# Substitutions in a minibinder against a phage P2 protein

The target was the uncharacterized 10.2 kDa protein in the GpA 5' region of Escherichia phage P2.

Target sequence: MSIRIEIGERYVVTSDSFQFILHEKKRAESGKNAGQEWLAVVGYYPKLSQLVSGLMHHDILTGSAKSFADLNVQVEQLSKRCSEAFGSYGR

Starting binder: MNLDDLSEDEREMIMRKMTPLIYDVQNRIYEKGGSDEDVAAELAKLRKKYPKMFDLWMEMKAEMQ

Folding the sequences together gives this model.
Amino acid sequence: MSIRIEIGERYVVTSDSFQFILHEKKRAESGKNAGQEWLAVVGYYPKLSQLVSGLMHHDILTGSAKSFADLNVQVEQLSKRCSEAFGSYGR
Amino acid sequence: MNLDDLSEDEREMIMRKMTPLIYDVQNRIYEKGGSDEDVAAELAKLRKKYPKMFDLWMEMKAEMQ
């Protein structure tokens, strides 16, 4: 069983038979592959709900929010993206 | 090759041990703009440390295709 689910423009979820793997889309800034998009592994989660929690944690820590209002908006947008992405898989 | 002789628990142990090690190599190399060849060279060092688990991991990944 293999999945690949994009969450917004920034994240990809894959799986192996035993866990879900959260990736972040990044772009190489230097080297012979400069400008190429690559997937950095952020975390490994046995259950999808744990991945969603880890995703929110990572997105908040690496985001640019400067206030609680900004964080609220970020969390709401991310929750909506996750719901849209996992609606057919979250069972 | 003994992939079919492994229990589900053994397959899970190999995947859980090797997957982070392999992706850590990829993350480090790609972050610096390295190539697939650079990754392959570093993975060869990892394979020397865990030859059986690495080869089994590769075979399990191929089955998931």

Every structure and outcome here reflects a computed picture of the interface, and none was measured at the bench.

## Asn27Asp

Asn27Asp made the binder a better predicted partner for the target than the starting sequence. In the binder's first helix, Asn27 had rested against target Trp38 and Ala40 and hydrogen-bonded to the backbone of target Val41. Aspartate kept that bond and the Trp38 contact, while binder Tyr23 reached target Ile21 and binder Thr19 eased off target Tyr44.

A carboxylate is a good acceptor for a backbone NH, but the bond was already there, so the contacts left the cause of the gain open. This design became the parent.

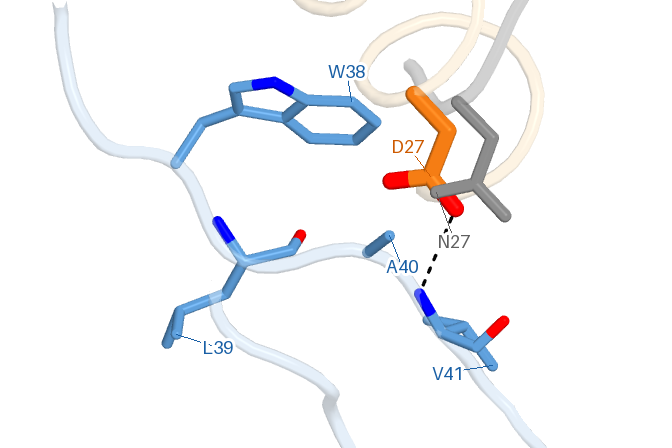
Asn27Asp, with the old side chain in gray, the new one in orange, and target Trp38, Leu39, Ala40 and Val41 in blue. Throughout, dashed lines are the polar contacts of just the one model drawn; the description keeps to bonds found in a majority of the models.

## Arg16His

Arg16His left predicted binding essentially unchanged. Arg16, in the first helix, had only grazed target Phe18, Gln19 and Pro46, whereas histidine settled against Gln19. Binder Met64 gained a backbone hydrogen bond with target Met1, but binder Tyr23 lost target Ile21 and Tyr44, and binder Asp38 lost its salt bridge to target Lys32. The gains and losses may have cancelled, and the parent kept arginine.

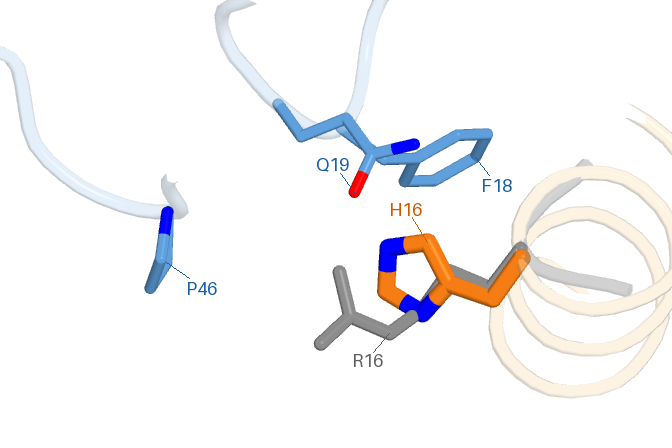
Arg16His beside target Phe18, Gln19 and Pro46.

## Ser35Asp

What Ser35Asp did to modelled binding was improve it. Ser35, in the loop after the first helix, had scarcely reached target Lys32 and Asn33. Aspartate lay against Lys32, and binder Glu31 picked up a salt bridge to target Lys26. Extra negative charge plausibly suited this lysine-bearing patch, although Asp35 formed no salt bridge of its own here. The substitution was carried forward.

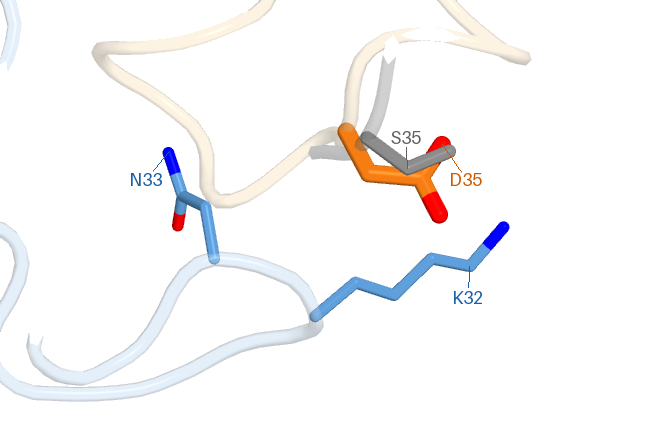
Ser35Asp with target Lys32 and Asn33.

## Glu8Tyr/Met13Tyr/Lys52Arg

By prediction, Glu8Tyr/Met13Tyr/Lys52Arg may have rendered the binder slightly more potent than the parent. Position 8, early in the first helix, touched target Phe18 both before and after. Position 13 in the same helix and position 52 in the third had no lasting target contact in either form.

Tyrosine could be a better neighbour than glutamate for a phenyl ring, but no design separated the three substitutions, so none could take the credit. All three entered the parent.

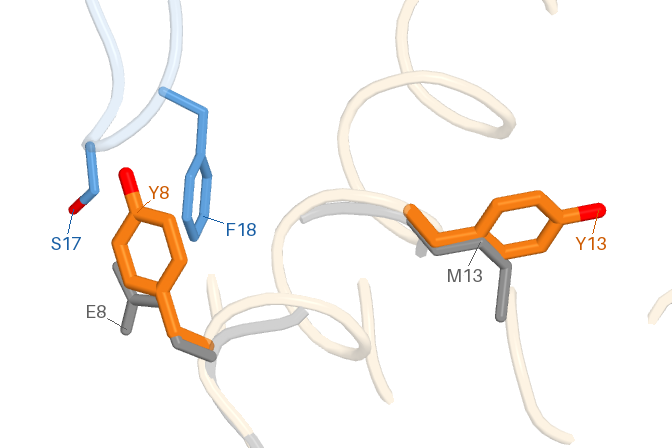
Glu8Tyr and Met13Tyr, shown with target Ser17 and Phe18.

## Glu31Tyr

Glu31Tyr left computed binding about where it was. Near the end of the first helix, Glu31 had paired with the charge of target Lys26 and leaned on target Trp38. Tyrosine touched both but gave up the salt bridge. Elsewhere, hydrogen bonds to target Gln19 and Trp38 appeared, while binder Arg11 lost target Phe18 and binder Tyr23 lost target Ile21. The ring's surface may have compensated for the missing charge pair. Glu31 stayed.

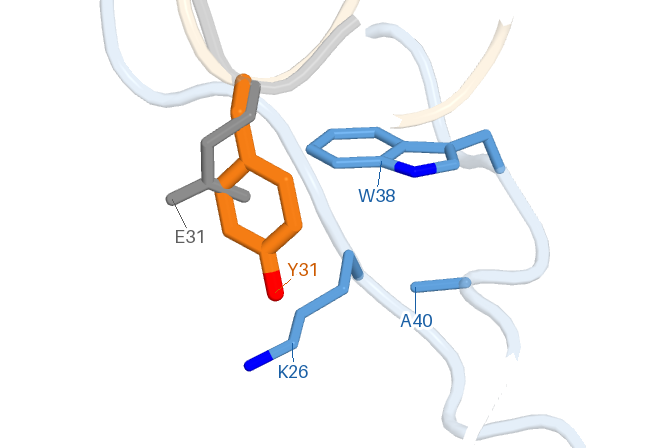
Glu31Tyr among target Lys26, Trp38 and Ala40.

## Arg11Leu/Glu12Pro/Met64Glu

The effect of Arg11Leu/Glu12Pro/Met64Glu on predicted binding was to reduce it sharply. In the parent, first-helix Arg11 and Glu12 lay against target Phe18. Met64, in the third helix, touched target Asp16 and made backbone hydrogen bonds with target Met1 and Ser2.

The variant could not be placed reliably on the target, so there were no new contacts to interpret. Proline could have disrupted the helix, and Glu64 could have been repelled by target Asp16, but neither was tested alone. The design was dropped.

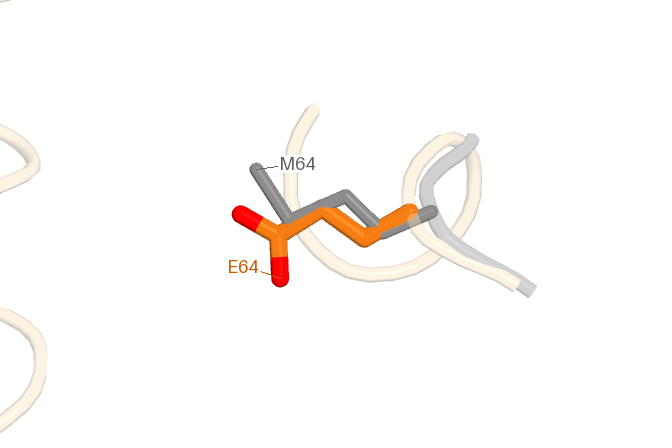
Met64Glu with the parent overlaid on the new pose and no target residue near enough to draw.

## Gly34Leu

Gly34Leu rendered the binder less potent than the parent in the prediction. The backbone of loop residue Gly34 had hydrogen-bonded to target Asn33, whereas leucine only skimmed target Lys32, Asn33 and Gln36. Binder Tyr30 also lost its backbone bond to Asn33, and new polar contacts elsewhere did not make up the difference. Glycine allows backbone angles that other residues resist, which this turn may have needed. It was retained.

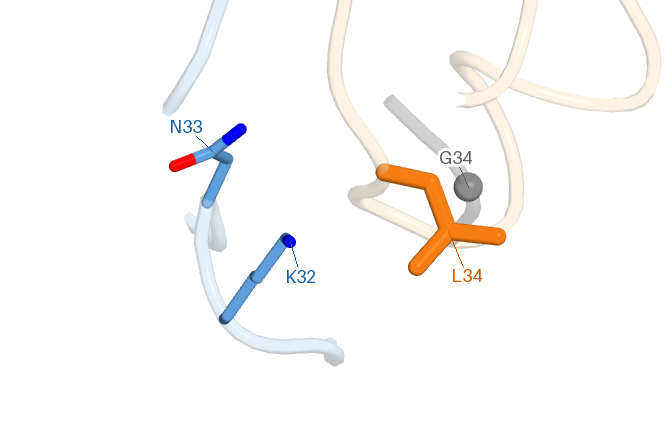
Gly34Leu next to target Lys32 and Asn33.

## Tyr23Met

Tyr23Met made no real difference to expected binding. From the middle of the first helix, Tyr23 had spanned target Ile21, Val41 and Tyr44, and methionine reached only Val41. Binder Arg16 gained a hydrogen bond to the backbone of target Phe18 as binder Arg11 slipped off that residue. A flexible hydrophobic side chain apparently sufficed here, but the parent kept tyrosine.

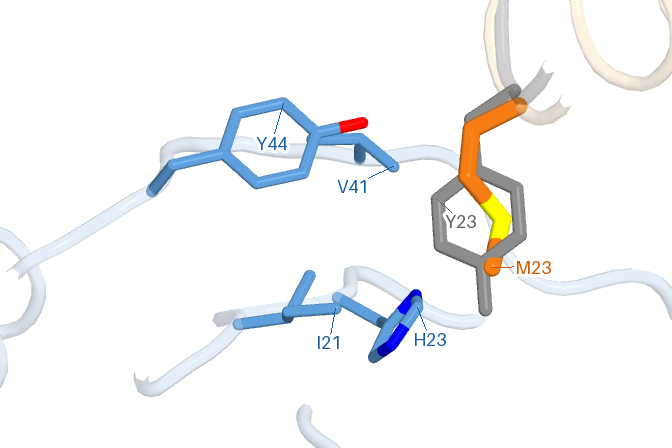
Tyr23Met with target Ile21, His23, Val41 and Tyr44.

## Glu12Tyr

What Glu12Tyr did to computed binding was reduce it. Tyrosine met target Phe18 from the first helix, as glutamate had, but neighbouring binder Arg11 lost its hold on that ring. Farther away, binder Tyr30 lost its backbone bond to target Asn33, and binder Glu31 its salt bridge to target Lys26. The bulkier residue may have shifted the whole helix, so an aromatic beside an aromatic was no automatic gain. Glu12 stayed.

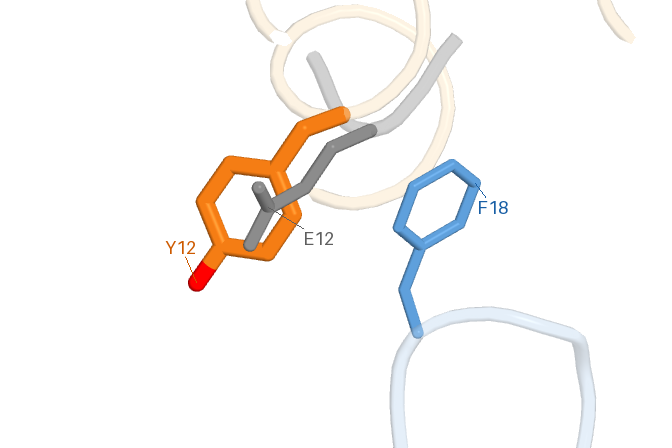
Glu12Tyr beside target Phe18.

## Thr19Ile

Thr19Ile made the binder far less potent than the parent, as modelled. Thr19, in the first helix, had only brushed target Asp16, Gln19, Ile21 and Tyr44. Isoleucine pressed against Asp16 and Tyr44, while binder Tyr23 lost Tyr44. The bond from binder Tyr30 to target Asn33 and the bridge from binder Glu31 to target Lys26 also went, although other polar contacts formed.

A larger, greasy side chain probably fitted this partly polar spot poorly, perhaps by shielding target Asp16 from water. Threonine was kept.

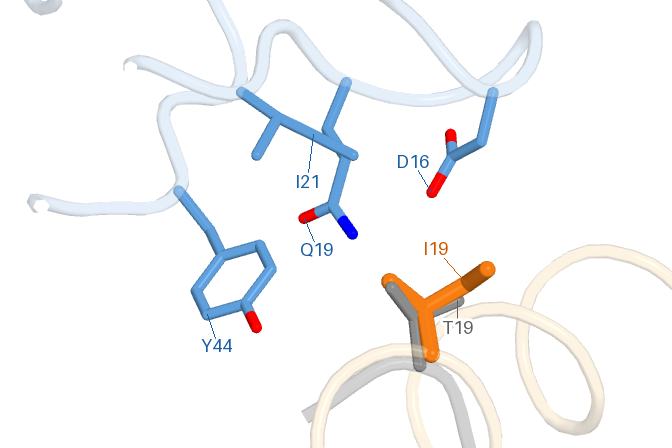
Thr19Ile among target Asp16, Gln19, Ile21 and Tyr44.

## Gly34Tyr

Gly34Tyr weakened predicted binding. Unlike leucine, tyrosine preserved this loop position's backbone bond to target Asn33, yet binder Arg11, Tyr23 and Asp27 lost their packing with target Phe18, Ile21 and Trp38, respectively. Losing the Asn33 bond therefore could not explain both results. A turn that prefers glycine's flexibility or small size would fit both, and Gly34 remained.

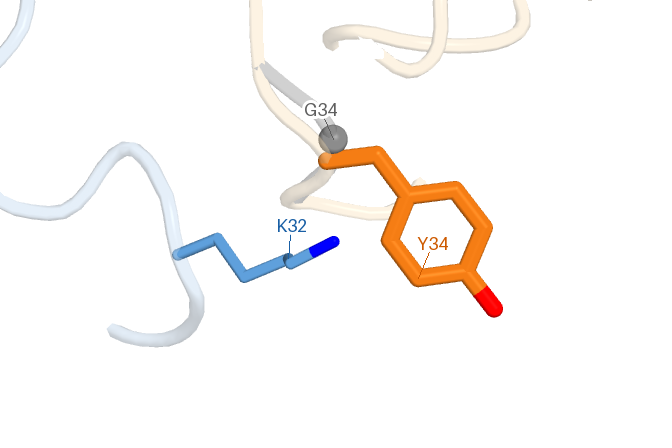
Gly34Tyr with target Lys32.

## Pro20Trp

What Pro20Trp did to modelled binding was essentially nothing. Proline and tryptophan both sat against target Tyr44 from the first helix, and the only addition was a hydrogen bond between binder Asp36 and target Gln36. The site seemed to have room for a large ring without rewarding it, and the parent was unchanged.

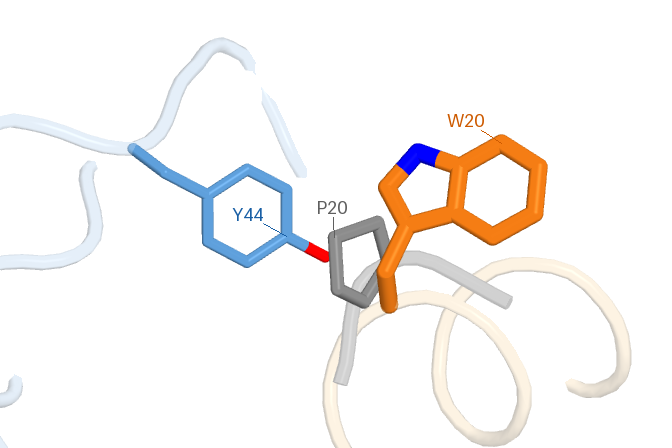
Pro20Trp alongside target Tyr44.

## Asp27Gly

Asp27Gly left the binder about as potent as the parent in the prediction. In this parent, Asp27 touched target Trp38 and Ala40 and bonded to the backbone of target Val41. Glycine kept only a faint contact with Trp38. Binder Asp35 gained a salt bridge to target Lys32, while binder Glu31 lost its own to target Lys26.

The bond to Val41 thus looked dispensable. The earlier Asn27Asp gain may have owed something to removing asparagine, though the contacts did not settle this. Asp27 stayed.

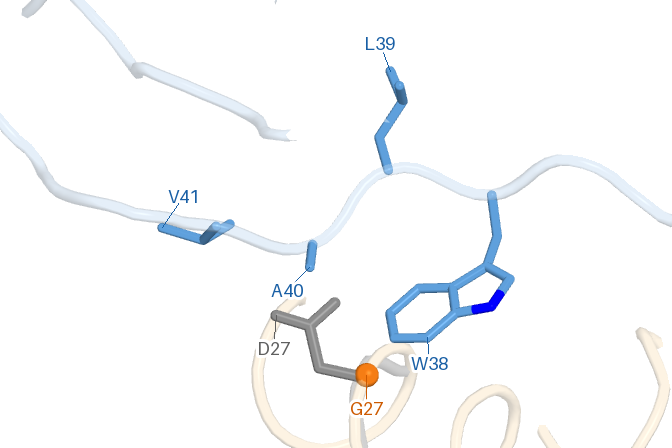
Asp27Gly facing target Trp38, Leu39, Ala40 and Val41.

## Glu12Tyr/Pro20Met/Gly33Ser

Glu12Tyr/Pro20Met/Gly33Ser greatly weakened computed binding. In the parent, Glu12 touched target Phe18, Pro20 touched target Tyr44, and loop residue Gly33 bonded backbone to backbone with target Lys32 and Asn33. No trustworthy arrangement emerged for the variant. Glu12Tyr had already hurt alone, and replacing a loop glycine may have added strain, but that could not be separated from Pro20Met. None was kept.

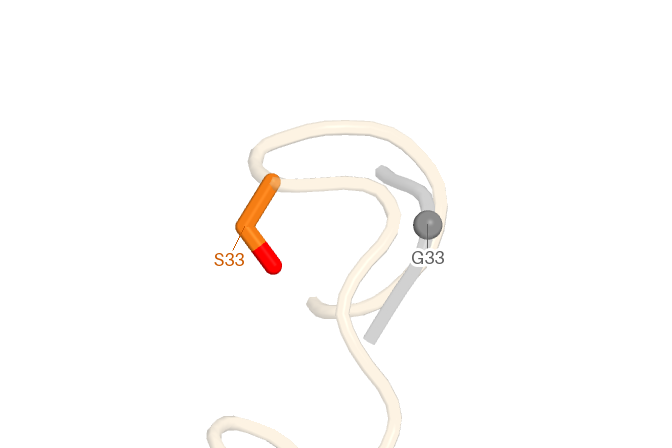
Gly33Ser with the parent superimposed on the new pose and no target residue within drawing range.

## Pro20Trp/Asp35Tyr/Met64Trp

What Pro20Trp/Asp35Tyr/Met64Trp did to predicted binding was reduce it severely. Binder position 20 moved from target Tyr44 to Val41. Binder Tyr35 touched target Lys32 and Asn33 and bonded to the Lys32 backbone, and binder Trp64 spread over target Met1, Ser15, Asp16 and Ser17 but lost the backbone bond to Ser2. Meanwhile, binder Tyr23 came away from target Ile21 and Tyr44.

The added bulk may have pushed the first helix out of position despite the new local contacts. Pro20Trp had been neutral alone, which pointed to the other substitutions or to the combination. The parent stood.

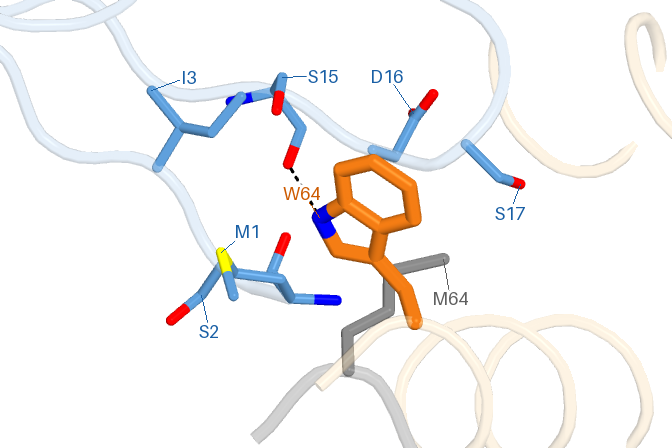
Met64Trp with target Met1, Ser2, Ile3, Ser15, Asp16 and Ser17.

## Glu8Tyr/Met13Tyr/Asn27Asp/Ser35Asp/Lys52Arg

The best design overall carried these five substitutions. Its predicted binding was far better than that of the starting sequence, with moderate confidence in the modelled interface.

Final binder: MNLDDLSYDEREYIMRKMTPLIYDVQDRIYEKGGDDEDVAAELAKLRKKYPRMFDLWMEMKAEMQ

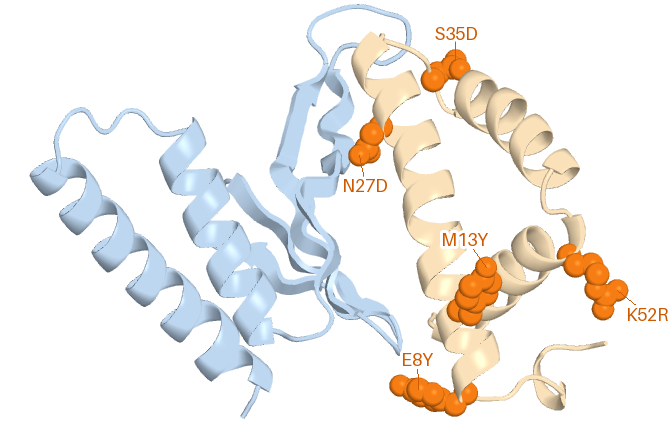
The whole final complex, with the target in pale blue, the binder in pale orange and the side chains that differ from the start as orange spheres.

## What the predictions favored

The predictions favored a first helix lying along the target's strands. Binder Tyr8, Arg11, Glu12 and Met15 gathered around target Phe18, binder Pro20 and Tyr23 covered the patch formed by target Ile21, Val41 and Tyr44, and binder Asp27, Tyr30 and Glu31 met target Trp38. Binder positions 20 and 23 each accepted another hydrophobic residue, and 31 accepted tyrosine. At 27, aspartate beat asparagine, although glycine later did about as well.

Beyond that helix, the preferred binder kept Gly33 and Gly34 for backbone bonding to the target's Lys32 and Asn33 loop, offered acidic Asp35 and Asp38 to that lysine, and held Met64 by the target's N-terminus and Asp16. The predictions disfavored tyrosine at binder position 12, isoleucine in place of the small polar Thr19, and bulky residues at 34. They also disfavored the combinations containing Pro12 with Glu64, Met20 with Ser33, or Tyr35 with Trp64, though the individual culprits remained unknown.